The site on this bacterial inosine-5'-monophosphate dehydrogenase posed a mixed chemical problem: a largely helical surface of leucines, methionine and aromatic rings, interspersed with arginines. A binder had to cover the greasy parts while accommodating charged groups that prefer water. All structures and outcomes described here came from computational prediction and assessment of the interface, with nothing measured.

Target sequence: MAQEAVHSGRYGNNSPQTQERFMPPGSQPSDQHPSVLSDARQDEPAPTVQAIMSRRLVTVAMDDSLARARELFNEFHFHHLLVVEGRELVGIISDRDLLKAVSPYVGTMSETDRDRATLQKRVHQIMSRTLVTVTLHTSVMAASQLLLENRVSCLPVLTTAGHLEGIVTWRDLLREYLRYQAAA

Starting binder, 71 residues: MSLELAKIILKLAENIVDEYFGPDDERTEKFKKKLEKLKELFKKASESSDGPPPLNKEANELIEMLMDLID

Computed backbone of the complex, before any changes:
């Protein structure tokens, strides 16, 4: 039973970012770094959020309880949850939003019915409806500026039709920066 | 690489640490010392016009430190 789940895809498929160093057709076929010099940027397009975003999303619905949201934050150690109805992004909540909304006495000897009731609040009652999003084609630079300017830590990625495709976090952006620097 | 990207990354890293830990968290002490050193190097580069000092190495170390903290 102890077969590791990470065995899949080794043969026949590379990682989702299998285009090593973003090699478009007609470019260098080697594993050559996109550029040590700025001139080599012309051989490879600037990285976009599509190339680095996470497509594995853990979401909640507007009518889910805060108890459910807390369970997901604890299970996955996420700092944000996307609130969706179908494929439509309708909000976002953070672990800090949850901390403000749920009584600190829940699960303690001092817990009252009022404290327990804070877990029964619904996601839509505390979620942020002001969304800063990007598209698949948004550059890593532009996404980084949006995070900074709007003081958010993640950006949902939408198609032009408004469908949620993924999420880019500050961790994704920093990892891309480190990857680019290591290839130099 | 570029001065603009480095400035964005630096400010982003600072904002993230402040959001996740708060101002006096012991775990971030080394990070904040390195961040302040990097801010001073950045300021000197802006004033001198001689070109920036080797900010890439310092920035990479700061980002790696941040990734370890949040991991």
């Amino acid at each position: 039973m102890a077969q590791e789940a990470v065995h899949s895809g080794r043969y026949g498929n590379n990682s989702p970012q299998t285009q090593e160093r973003f090699m478009p057709p007609g470019s260098q076929p080697s594993d050559q770094h996109p550029s040590v010099l700025s001139d080599a940027r012309q051989d490879e397009p600037a990285p976009t959020v599509q190339a680095i975003m996470s497509r594995r999303l853990v979401t909640v619905a507007m009518d889910d309880s805060l108890a459910r949201a807390r369970e997901l934050f604890n299970e996955f150690h996420f700092h944000h949850l996307l609130v969706v109805e179908g494929r439509e992004l309708v909000g976002i909540i953070s672990d800090r939003d949850l901390l403000k909304a749920v009584s600190p006495y829940v699960g303690t000897m001092s817990e009252t019915d009022r404290d327990r009731a804070t877990l029964q609040k619904r996601v839509h009652q505390i979620m942020s409806r002001t969304l800063v999003t990007v598209t698949l084609h948004t550059s890593v630079m532009a996404a980084s500026q949006l995070l900074l300017e709007n003081r958010v830590s993640c950006l949902p990625v939408l198609t032009t039709a408004g469908h949620l495709e993924g999420i880019v976090t500050w961790r994704d952006l920093l990892r891309e920066y480190l990857r680019y620097q290591a290839a130099a | 690489m570029s001065l603009e990207l480095a400035k964005i990354i630096l400010k982003l890293a600072e904002n993230i640490v402040d959001e996740y830990f708060g101002p006096d968290d012991e775990r971030t002490e080394k990070f904040k010392k390195k961040l302040e050193k990097l801010k001073e190097l950045f300021k000197k580069a802006s004033e001198s016009s001689d070109g920036p000092p080797p900010l890439n190495k310092e920035a990479n170390e700061l980002i790696e430190m941040l990734m370890d903290l949040i991991d």

The minibinder met the target mainly through helices 1 and 3. Each candidate was built on, and compared with, the best design so far, called the reference.

## Candidate 1

Against the target, I16L+E19W+Y20Q made for a worse predicted binder. In the reference, binder Ile16 lay against target Trp170, Glu19 made a backbone hydrogen bond with target Arg96, and Tyr20 rested on target His79. The variant could not be placed reliably, so its contacts were unknown and no single substitution could be blamed.

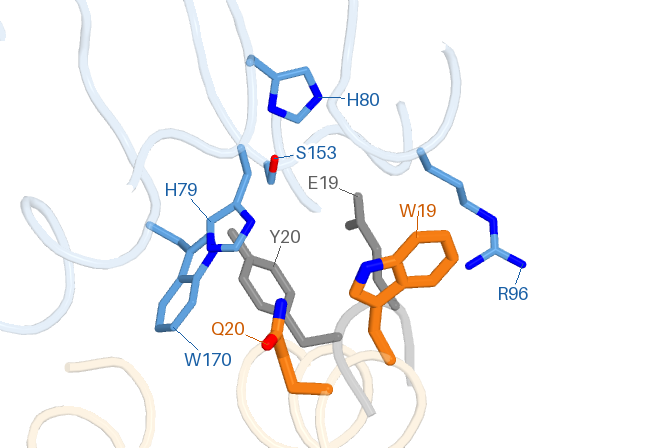
E19W and Y20Q near target His79, Arg96 and Trp170, with old side chains gray, new ones orange and target residues blue. Dashes in these pictures mark polar contacts in a single prediction; only those that persist from model to model count as bonds in the text.

## Candidate 2

For the binder carrying I8S+I16L, predicted association was disfavored relative to the reference. Binder Ile8 had covered target Ser144 and Gln145, and serine offers much less nonpolar surface. No dependable pose emerged. I16L had now appeared in both losing candidates, but never alone.

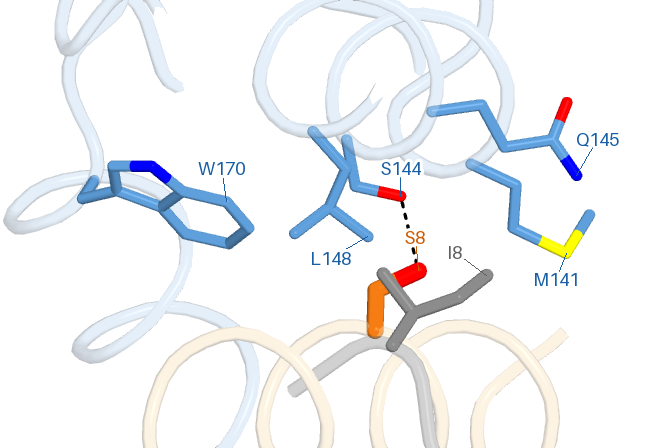
I8S beside target Met141, Ser144, Gln145 and Leu148.

## Candidate 3

N56I+D71N rendered the binder neither more nor less potent in the prediction, and was not kept. Binder Asn56 had leaned on target Gln181, whereas isoleucine only grazed it and Tyr177. Neutralizing Asp71 removed its salt bridge with target Arg171, while binder Asn60 gained a hydrogen bond to Tyr177. The salt bridge therefore looked dispensable, perhaps because water competes well for a charge at a chain end.

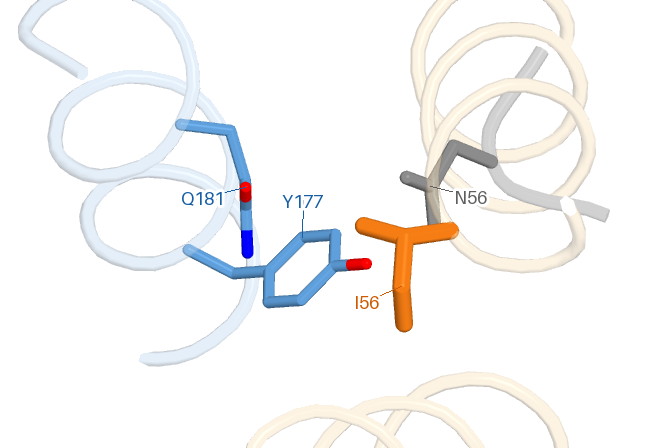
N56I beside target Tyr177 and Gln181.

## Candidate 4

The K11E+L12I+L66W variant's predicted affinity decreased sharply, and its placement was uncertain. Binder Lys11 had lain on target Leu148, Leu12 on Leu147, and Leu66 on Trp170 and Leu174. A reversed charge, a shifted branch and a bulky ring could each have disturbed this nonpolar packing.

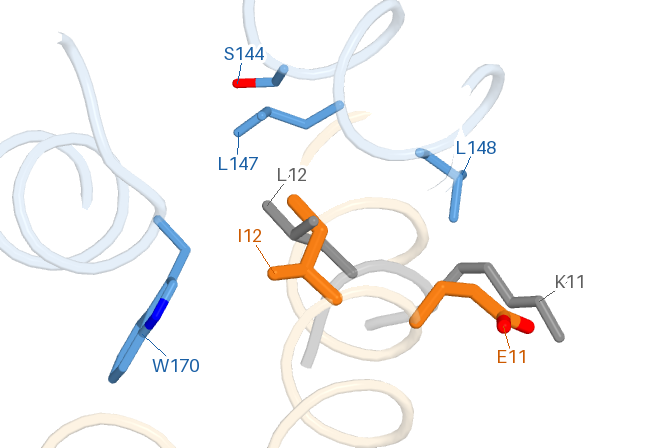
L12I and K11E near target Leu147, Leu148 and Trp170.

## Candidate 5

The L5I+E64R+D71Q substitutions greatly boosted predicted affinity, and all were carried forward. On helix 1, Ile5 kept the contact with target Tyr177 but not, in this model, Met141. On helix 3, Glu64 had made no consistent contact, whereas Arg64 reached target Leu178. Gln71 gave up the salt bridge and only brushed target His77, His79 and Arg171.

Elsewhere, binder Leu12 gained target Leu174, and Ile70 gained a backbone hydrogen bond with Arg171, while Ile8, Ile9 and Ile63 lost some packing. Arginine's long aliphatic stem plausibly suited Leu178, but the gain belonged to the combination.

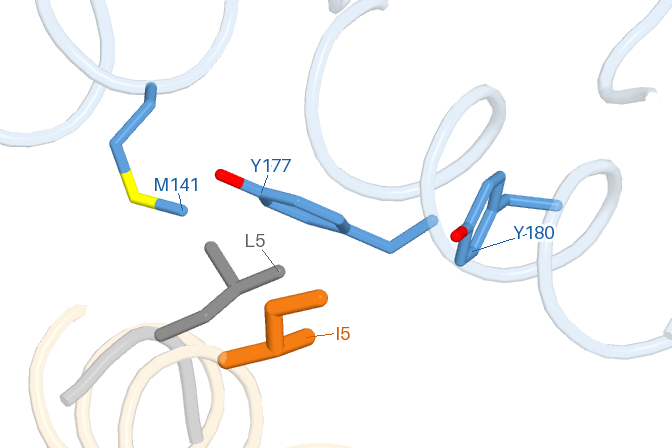
L5I near target Met141, Tyr177 and Tyr180.

## Candidate 6

N60H+L66P made for a far worse predicted binder, with no trustworthy pose. Binder Asn60 had touched target Leu178 and hydrogen-bonded to Gln181, while Leu66 sat on Trp170. Proline lacks the backbone NH that a helix needs and may have distorted helix 3, although histidine could also have contributed.

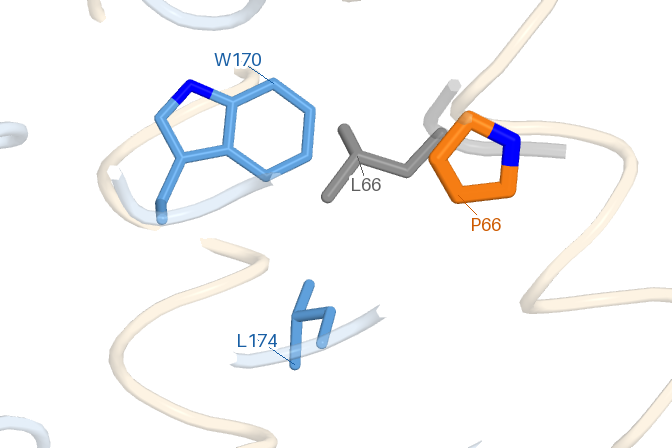
L66P laid onto the earlier design's pose, beside target Trp170 and Leu174.

## Candidate 7

With I63G+L66F+Q71N, predicted association was strongly disfavored relative to the reference, and the binder's position was unresolved. Glycine removed the side chain that had covered target Leu174 and Leu178, and it also tends to loosen helices. Phenylalanine added bulk where Leu66 had met target Trp170. Either seemed a likelier cause than shortening the barely engaged Gln71.

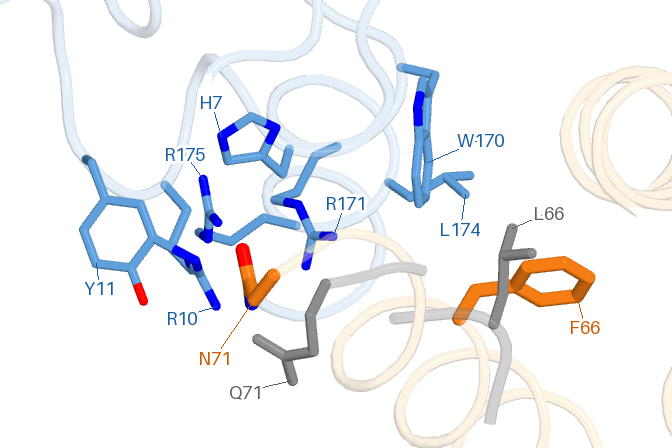
Q71N and L66F laid onto the earlier design's pose, near target Trp170, Arg171 and Leu174.

## Candidate 8

A13Q rendered the binder far less potent in the prediction, leaving no credible pose. Binder Ala13, on helix 1, had made no stable target contact, so the interface did not explain this. The larger polar side chain may have disrupted packing between the binder's own helices.

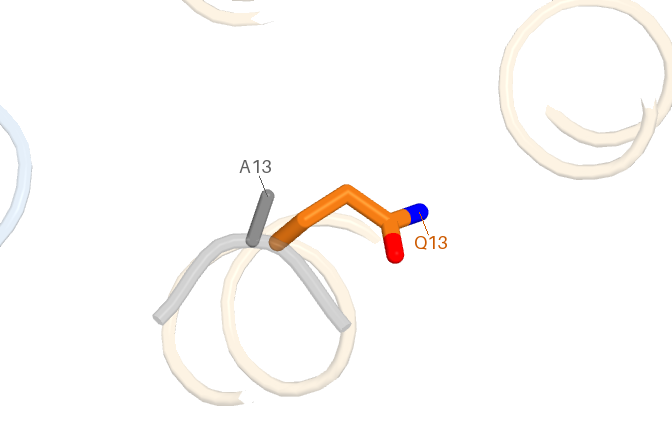
A13Q, with no target residue close enough to be drawn.

## Candidate 9

The I9W variant's predicted affinity fell steeply. Binder Ile9 had nestled against target Tyr177, and the tryptophan version could not be positioned with confidence. Both residues are hydrophobic, so the likely problem was too little room for an indole.

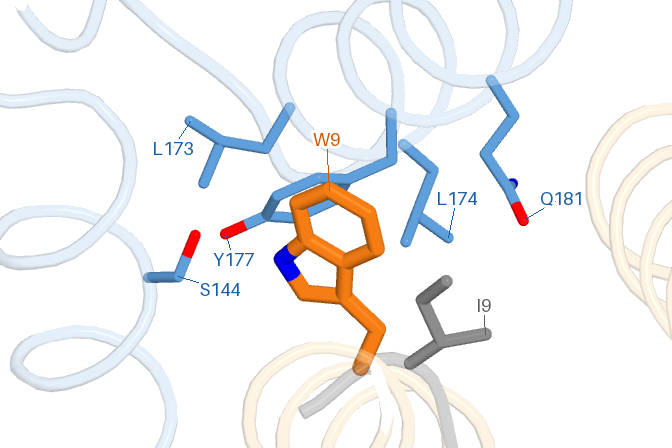
I9W laid onto the earlier design's pose, near target Leu173, Leu174 and Tyr177.

## Candidate 10

The E19L substitution boosted predicted affinity and entered the reference. Binder Glu19 had by then only skimmed target Arg96, whereas leucine settled against the target loop of Arg151, Val152 and Ser153. A poorly paired charge had apparently been traded for useful nonpolar contact.

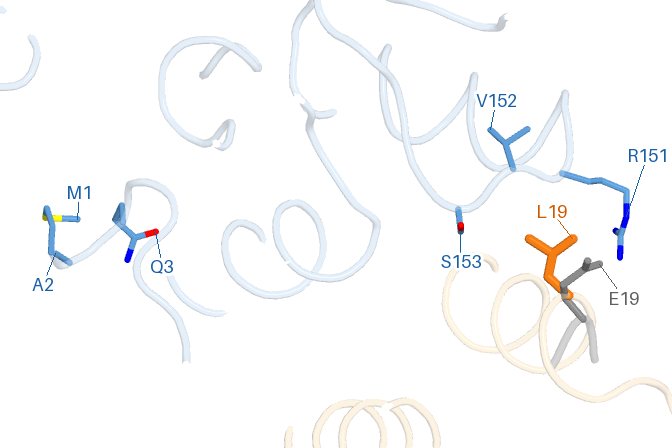
E19L beside target Arg151, Val152 and Ser153.

## Candidate 11

I63L made for a worse predicted binder. Leucine touched the same target residues as isoleucine, Leu174 and Leu178, while binder Asn15, over on helix 1, lost its hydrogen bond to target Arg151. The local contacts did not account for the decline, though a subtly poorer fit was possible.

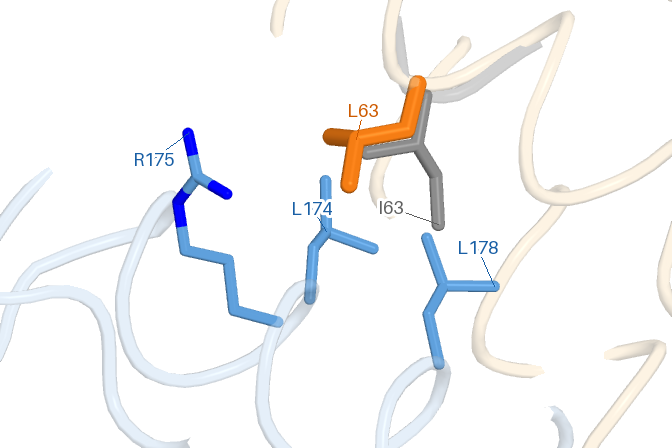
I63L near target Leu174, Arg175 and Leu178, with the old binder laid onto the new pose.

## Candidate 12

For the binder carrying I70V, predicted association was on par with the reference, which stayed in place. Valine preserved both the packing on target Trp170 and the backbone hydrogen bond with Arg171, suggesting that isoleucine's extra carbon added little. Binder Asn15 again lost its bond to Arg151, so that loss alone probably did not explain the previous result.

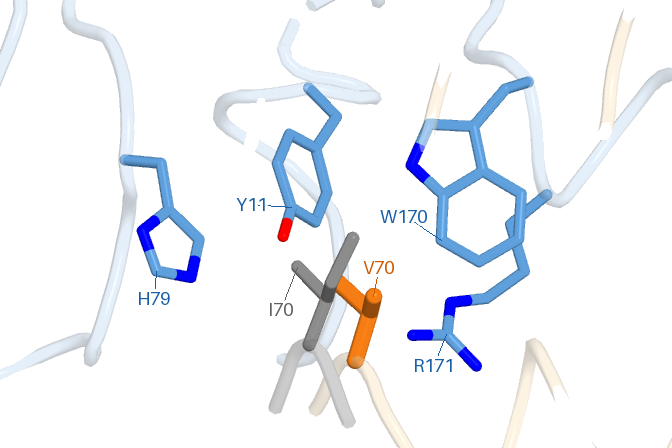
I70V near target His79, Trp170 and Arg171.

## Candidate 13

N15Q+P53E rendered the binder more potent in the prediction, and both substitutions were kept. Where binder Asn15 had hydrogen-bonded to target Arg151, the longer glutamine bonded to the backbone of Leu147 and lay along Leu148 and Arg151. Position 53, on helix 3, had no lasting target contact before or after. Gln15 offered the more visible explanation, but an effect of Glu53 on the fold could not be excluded.

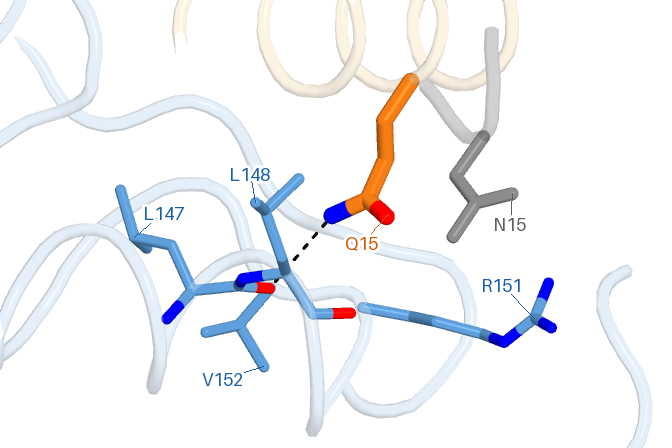
N15Q among target Leu147, Leu148, Arg151 and Val152.

## Candidate 14

The L12I variant's predicted affinity decreased greatly. Binder Leu12 had spanned target Leu147, Leu148 and Leu174, while isoleucine exchanged Leu147 for Trp170. Along helix 1, Gln15 lost its bond to the Leu147 backbone, Ile16 left Ser153, and Tyr20 lost a hydrogen bond to Trp170. Extra packing by binder Leu66 and Ile70 did not compensate.

Branching closer to the backbone probably changed how the helix sat. The same substitution may have been enough to account for candidate 4.

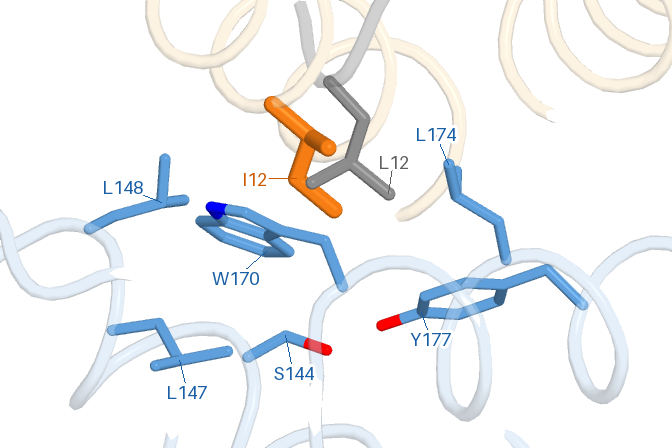
L12I near target Leu147, Leu148, Trp170 and Leu174.

## Candidate 15

The Y20E+N60V+I70M substitutions severely compromised predicted affinity. Binder Tyr20 had rested on target His79 and hydrogen-bonded to Trp170, but glutamate lost that bond and hardly reached His79. Val60 kept target Leu178 and added Gln181, and Met70 retained isoleucine's contacts. Losing the tyrosine was thus the likeliest cause, although it was not isolated.

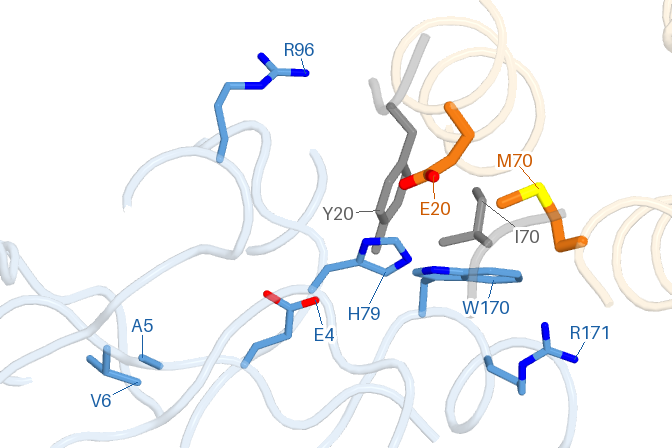
Y20E and I70M near target His79, Arg96, Trp170 and Arg171.

## The resulting design

Candidate 13 was the best overall, carrying L5I+N15Q+E19L+P53E+E64R+D71Q. It was predicted to bind far better than the starting design, with a confidently modelled interface.

Final sequence: MSLEIAKIILKLAEQIVDLYFGPDDERTEKFKKKLEKLKELFKKASESSDGPEPLNKEANELIRMLMDLIQ

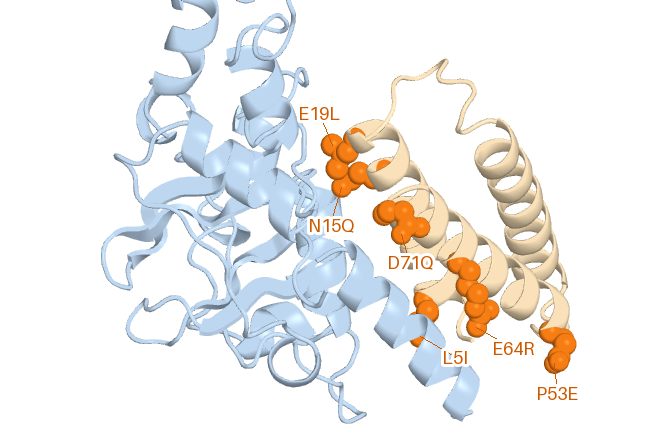
The whole final complex, with the target pale blue, the binder pale orange and side chains that differ from the start as orange spheres.

## What this target wanted

The predictions favored closely fitted aliphatic side chains at the center of the interface. Binder Ile5, Ile8 and Ile9 gathered around target Tyr177, Leu12 spanned Leu147, Leu148 and Leu174, and Ile63 covered Leu174 and Leu178. Binder Ile16, Leu66, Met67 and Ile70 surrounded target Trp170. Shape mattered: position 12 preferred leucine and position 63 isoleucine, whereas position 70 tolerated valine.

At the edges, the favored designs had side chains combining a polar group with packing surface: Gln15 at the target's Leu147 backbone, Tyr20 at His79 and Trp170, and Arg64 along Leu178. Leucine beat glutamate at position 19, although its loop contacts did not persist in the final model. Acids at binder positions 19 and 71 were not needed, despite the nearby target arginines.

The clearest things to avoid were tryptophan at binder position 9, glutamine in place of Ala13, and isoleucine at 12. Removing Tyr20, putting glycine at 63, or replacing Leu66 with proline or an aromatic also looked unfavorable, though those were only tried in combinations.